Fitting a nanobody to a bacterial HigA antitoxin

The target, a bacterial HigA family addiction module antidote protein, poses a problem of mixed chemistry. Its helices present leucines and aromatic rings beside charged side chains, while its loops offer prolines and exposed backbone. A binder has to cover the greasy patches without leaving polar groups buried and unpaired.

Target sequence: MNLLDYLNWLDANREAFPVKRATKPIPKHPGRVLREEFIDKLGMSQSDLARKLDCRFAKINEILNEKRAITPEFAIQLEALLGLPAETWVSLQAEYDLWRARQRAAG

Starting nanobody: QVQLQESGGGLVQAGGSLRLSCAASGGNFEVYDMGWFRQAPGKEREFVAASRRSDGRTYYADSVRGRFTISRDNAKNTVYLEMNSLKPEDTAVYYCAALIIIFLSGDWGLRREFWGQGTQVTVSS

Every structure and binding effect described here is a computer's prediction, not a measurement. Numbering runs sequentially along each chain, without an antibody scheme. Substitutions are always in the nanobody, target residues are labelled as such, and each variant is compared with the parent sequence, meaning the best design so far.

1. Y59H and G106D come together. Y59, in CDR2, rests against target W9, while G106, in CDR3, has no lasting contact. The variant is predicted to perform like the parent sequence, which stays in place. Histidine still meets W9, suggesting that either ring can serve, and D106 finds no steady partner. Binder S105 loses its hydrogen bond to the backbone of target I26.

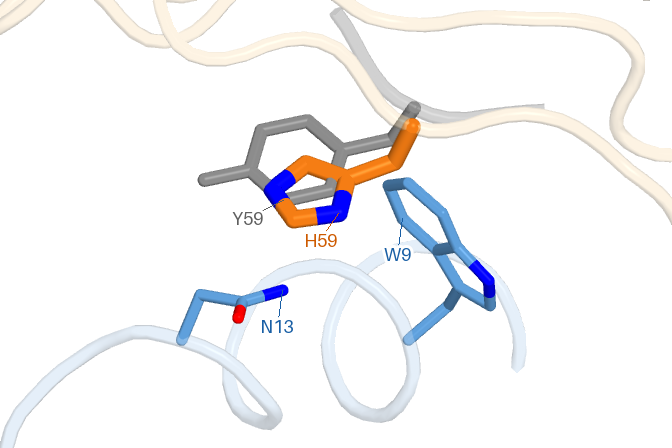
Y59H beside target W9 and N13, with the old side chain gray, the new one orange and target residues blue. Here and below, any dashes link polar atoms that lie close in one sampled model; the discussion ignores those that don't recur across predictions.

2. R53Y is paired with W108Y. In CDR2, R53 forms a salt bridge and a hydrogen bond with target E37 but lies against the like-charged target K41. In CDR3, W108 touches target P25. The result is a predicted affinity gain, and both substitutions are kept. The binder shifts: Y53 lies along K41 and hydrogen-bonds to its backbone, Y108 covers target K24 and P25, and binder E30 replaces N28 against target L42. Relief of charge repulsion may help, though the two effects cannot be separated here.

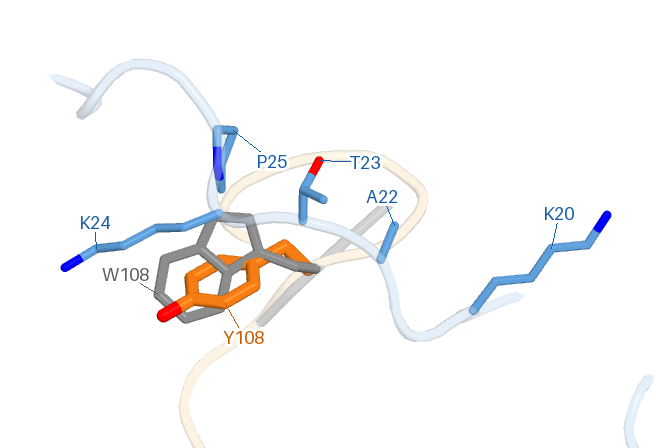
W108Y near target K20, A22, T23, K24 and P25.

3. A50L and R52W both alter CDR2, where A50 has no steady contact and R52 grazes target L10. This variant is expected to bind far less tightly than the parent sequence and is dropped. No reliable complex emerges. Extra bulk may crowd the target's first helix, but either substitution could be responsible.

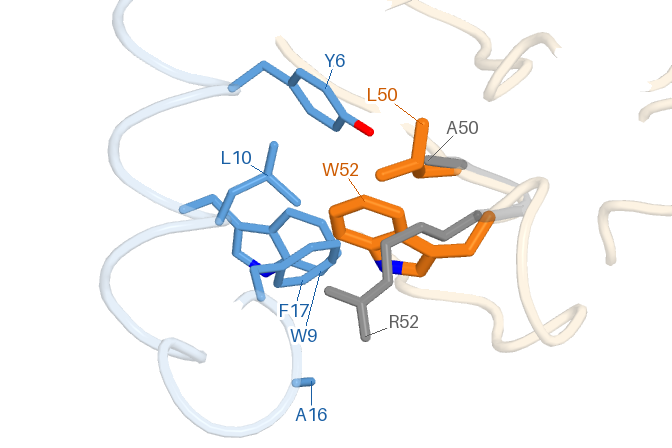
R52W and A50L laid onto the parent's pose, near target Y6, W9, L10, A16 and F17.

4. G106D returns alone, on the newer parent sequence, where the glycine just brushes target P18. In the model it favors complex formation, so it is carried forward. The aspartate still has no steady partner, while binder R111 gains contact with target F17 and binder L110 leaves target L92. The contacts do not explain the gain, though replacing glycine may restrain the loop.

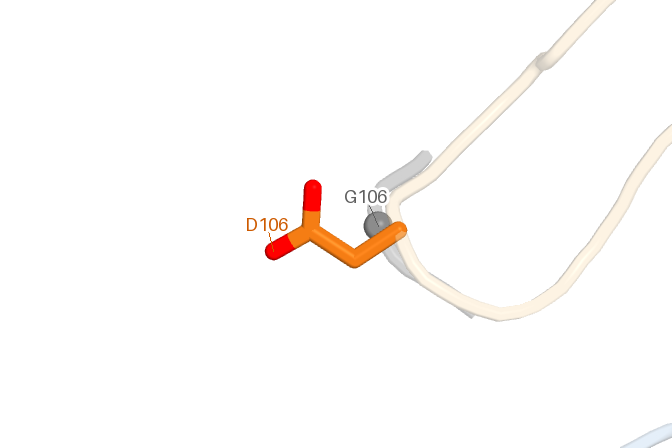
G106D, with no target residue close enough to be drawn.

5. D107I replaces a CDR3 aspartate that lightly touches target P18 and A22. The variant underperforms the parent sequence in the prediction and is set aside. Isoleucine only skims target P18, V19, K20 and A22. Binder F47 and Y59 regain contacts with target M1 and W9, but binder R111 loses target F17. A greasy side chain probably earns little where it cannot be buried.

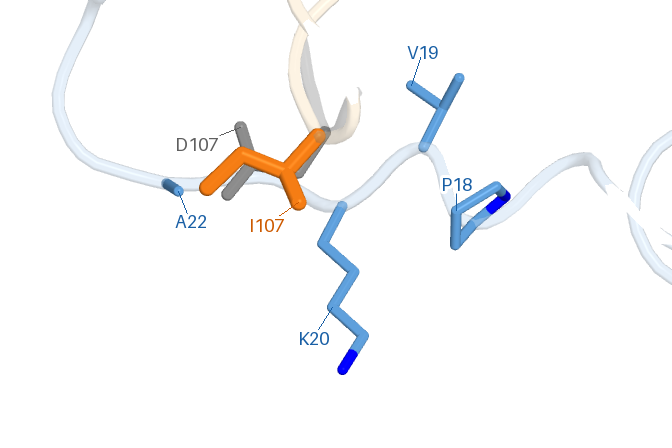
D107I alongside target P18, V19, K20 and A22.

6. G109L and R112G change CDR3, where G109 grazes target P18 and R112 lies against target L84 and P85. Predicted affinity falls steeply, and neither is kept. The model cannot place this binder with confidence. Removing arginine's long side chain could uncover the L84 and P85 patch, and leucine could distort a turn that needs glycine.

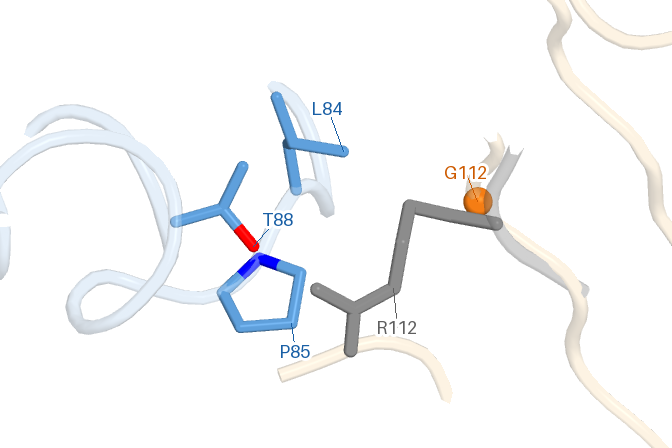
R112G near target L84, P85 and T88.

7. L104Q comes with E113K, both in CDR3. L104 contacts target L92, and E113 barely reaches target M1. The variant is computed to bind less tightly, so the parent sequence stands. Q104 keeps L92 and hydrogen-bonds to target E95 and the backbone of target K28, while K113 bonds to the backbone of target A12. However, the binder moves, separating its S105 from target P25 and its Y108 from target K24. The added polar contacts apparently do not pay for the rearrangement.

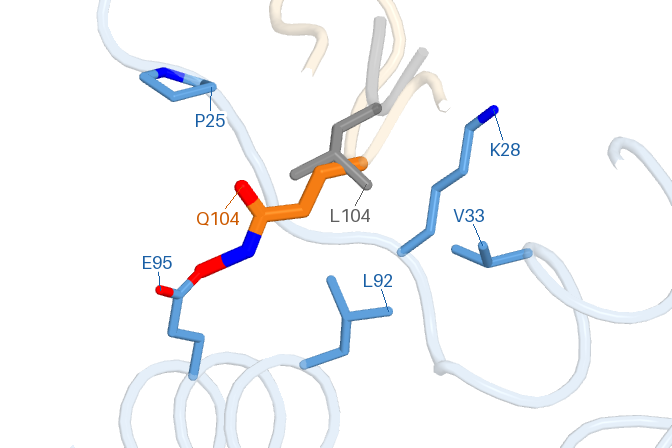
L104Q among target P25, K28, V33, L92 and E95.

8. F103L and Y108E replace two CDR3 rings. F103 touches target A16 and makes a backbone hydrogen bond with target E37, while Y108 covers target K24 and P25. The pair is predicted to strongly disfavor complex formation and is discarded. L103 contacts target F17 and E37 without that hydrogen bond, and E108 moves to target K20. Losing aromatic cover over P25 is one plausible cost, although the leucine may contribute too.

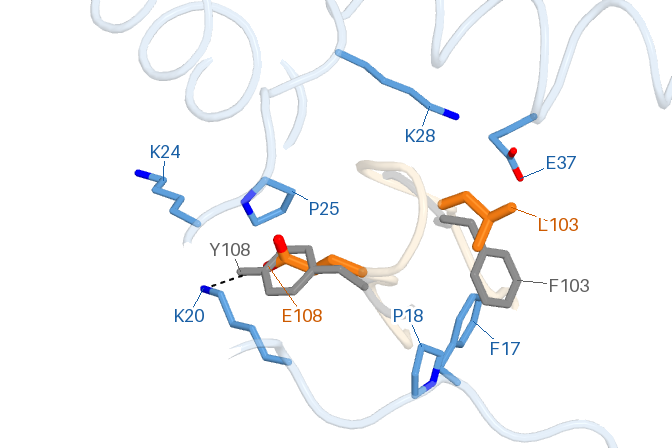
F103L and Y108E with target F17, P18, K20, K24, P25, K28 and E37.

9. G27T adds a branched side chain in CDR1, where glycine skims target A80, L81, L82 and G83. The modelled binder falls far short of the parent sequence, which is retained. It has no dependable docked position. This close approach to the end of a target helix probably requires glycine's small size or its unusual backbone angles.

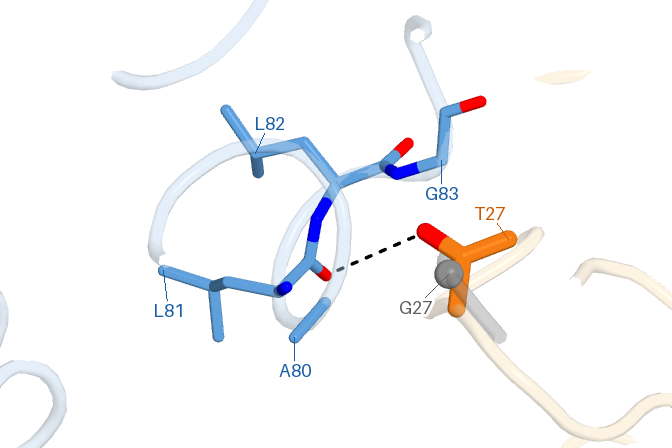
G27T next to target A80, L81, L82 and G83.

10. I102R and F103Y are neighbors in CDR3. I102 nestles against target E37, F38 and L84, and F103 meets target A16 and E37. The outcome is a large predicted affinity loss, and both are dropped. No convincing complex forms. Pushing a charge against F38 and L84 seems the likelier problem, but the tyrosine is not tested separately.

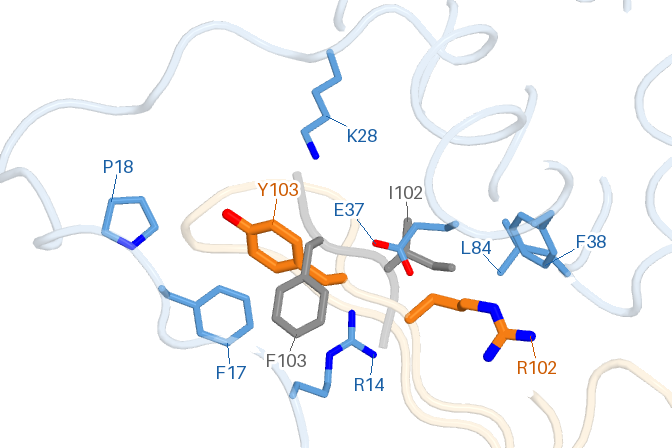
F103Y and I102R with target R14, F17, P18, K28, E37, F38 and L84.

11. L104P puts proline in place of the leucine touching target L92. This variant is expected to bind more tightly and becomes the parent sequence. P104 retains L92 and makes a backbone hydrogen bond with target K28. Binder I102 reaches target V33 and binder D106 forms a salt bridge with target R32, although binder S105 and Y108 slip off target P25. Leucine and glutamine can also make the K28 bond, so proline's advantage may lie in stiffening the loop while staying nonpolar.

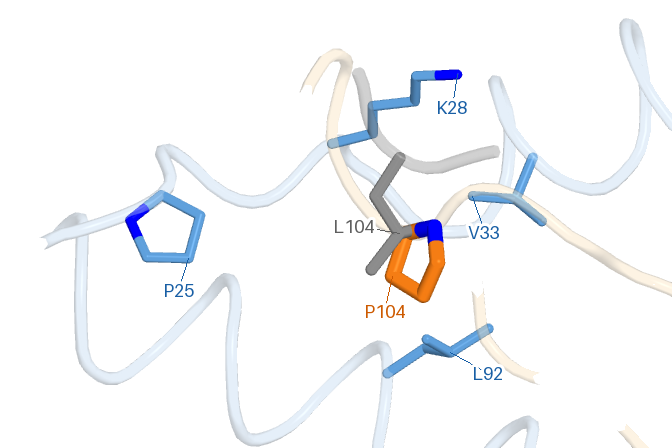
L104P among target P25, K28, V33 and L92.

12. G26T is combined with D107S. In CDR1, G26 brushes target E79, A80 and G83, and in CDR3, D107 now rests on target R21. The pair is predicted to favor complex formation, and both are carried forward. T26 only grazes A80, but binder G27 gains a backbone hydrogen bond to that residue. Binder Q1 bonds to target E79, and binder Y32 meets target F38. S107 pairs backbones with target K20 and touches target P25. A small polar residue may suit this loop better than isoleucine does, though the credit could belong to either substitution.

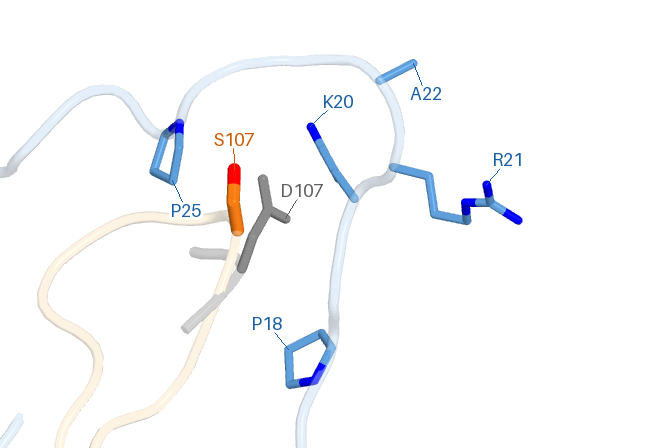
D107S near target P18, K20, R21, A22 and P25.

13. Y32D and D106L come next. In CDR1, Y32 touches target F38 and hydrogen-bonds to the backbone of target L82 and L84, while D106 pairs with target R32. The variant performs far below the parent sequence in the calculation and is not kept. Its placement on the target is unresolved. Aspartate is probably too short to replace tyrosine, and leucine cannot form a salt bridge, so either could account for the loss.

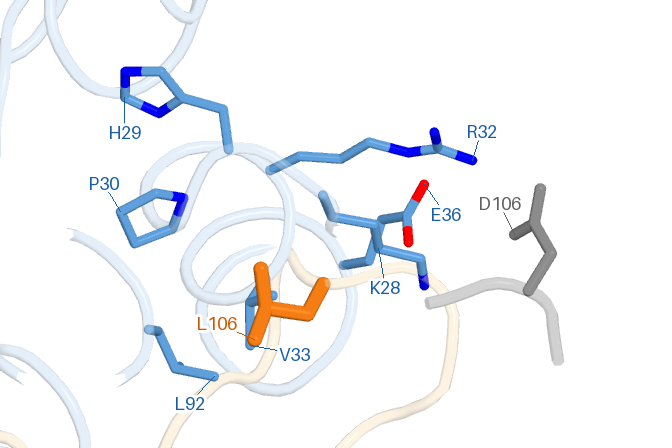
D106L laid onto the parent's pose, near target K28, H29, P30, R32, V33, E36 and L92.

14. S105Y and R112V both fall in CDR3. S105 skims the target loop from P25 to K28, and R112 lies on target L84 and P85 while hydrogen-bonding to target T88. Predicted affinity drops sharply, leaving the parent sequence unchanged. No trustworthy pose is found. Tyrosine may not fit beside the loop, and valine lacks arginine's reach. Both variants that shorten R112 fare badly, but each carries a second substitution.

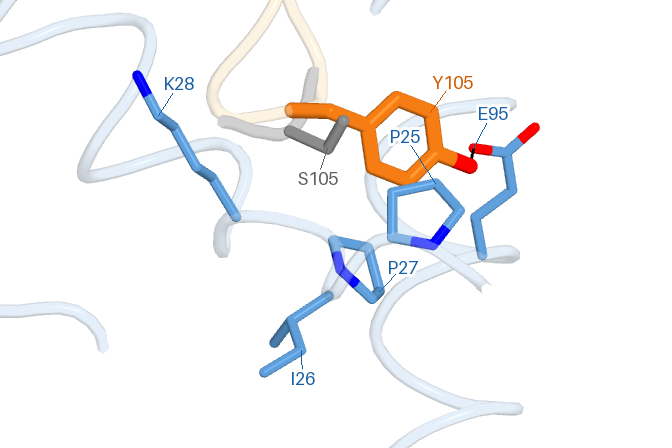
S105Y beside target P25, I26, P27, K28 and E95.

15. A50I, on its own, enlarges the CDR2 alanine that barely touches target Y6. The variant is expected to bind much less tightly and is discarded. The model again gives no reliable complex. Together with the earlier leucine variant, this suggests little spare room at position 50, whether against Y6 or within the nanobody itself.

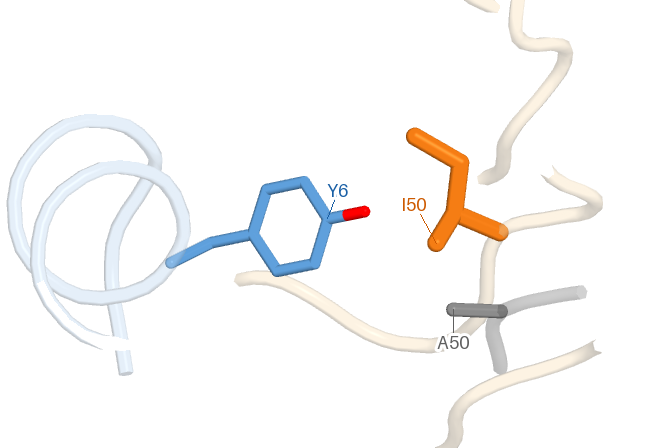
A50I next to target Y6.

16. Y108W restores the original tryptophan where tyrosine once again contacts target P25. The substitution is computed to disfavor complex formation, so tyrosine stays. W108 also touches P25, and binder Q1, V2 and I102 gain contacts around target G83 to P85, but binder Y32 loses target F38. The larger ring may subtly reseat the binder, though the contacts give no clear explanation.

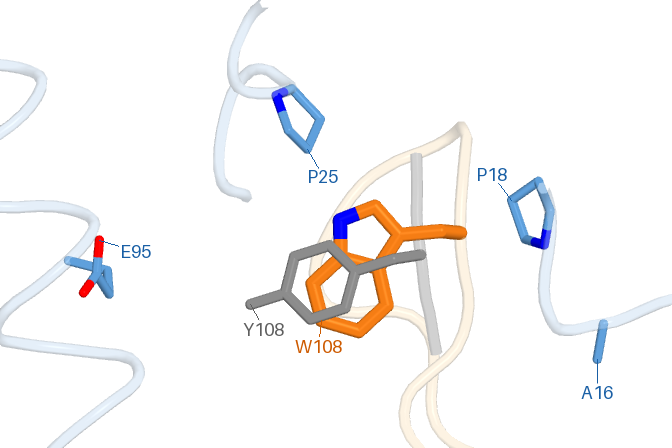
Y108W with target A16, P18, P25 and E95.

17. N28D and D33Q both change CDR1. N28 makes a backbone hydrogen bond with target L81, and D33 has no persistent contact. The variant is predicted to underperform the parent sequence by a wide margin and is dropped. It cannot be docked with confidence. A negative charge near the helix-end carbonyls around L81 could be unfavorable, or D33 could support the binder's own loops.

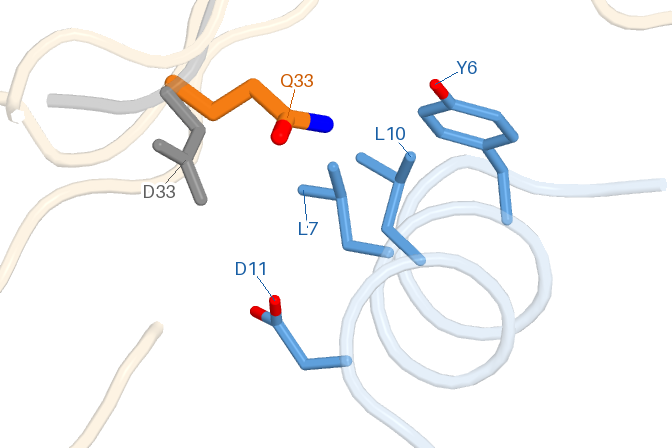
D33Q laid onto the parent's pose, near target Y6, L7, L10 and D11.

The best design overall is variant 12, carrying G26T, R53Y, L104P, G106D, D107S and W108Y. Its predicted binding is far better than that of the starting nanobody, though confidence in the modelled interface is moderate.

Final nanobody: QVQLQESGGGLVQAGGSLRLSCAASTGNFEVYDMGWFRQAPGKEREFVAASRYSDGRTYYADSVRGRFTISRDNAKNTVYLEMNSLKPEDTAVYYCAALIIIFPSDSYGLRREFWGQGTQVTVSS

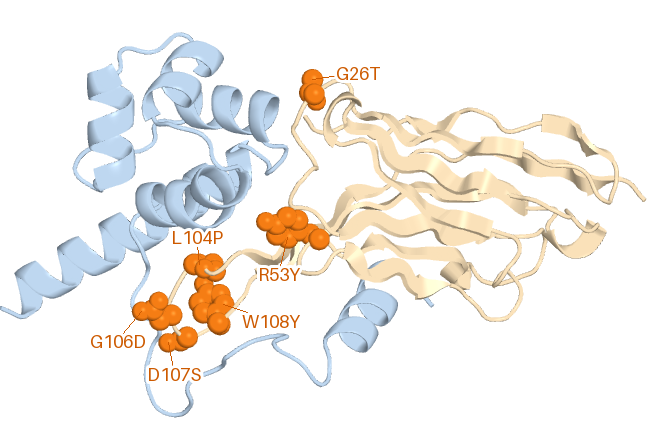
The final complex, with the target pale blue, the binder pale orange and side chains that differ from the start as orange spheres.

For this target, the predictions favor nonpolar cover combined with backbone hydrogen bonds. Binder V31, Y32, I100 and I102 cover the patch around target V33, F38 and L42, with Y32 also bonding to target backbone. Binder G27 and N28 pair with the backbone of target A80 and L81, and neutral Y53 lies against target K41. Framework residues F37, F47 and W115 shelter target L3 and Y6.

In the binder's CDR3, the predictions favor proline at 104 against target L92, aspartate at 106 facing target R32, serine at 107 beside target K20, and tyrosine at 108 over target P25. They also support keeping the long R112 against target L84, P85 and T88. The clearest things to avoid are branched side chains at binder positions 27 and 50, isoleucine at 107 and tryptophan at 108. Charge at 32, 102 or 108 and short side chains at 112 also look unfavorable, although that evidence comes only from paired substitutions.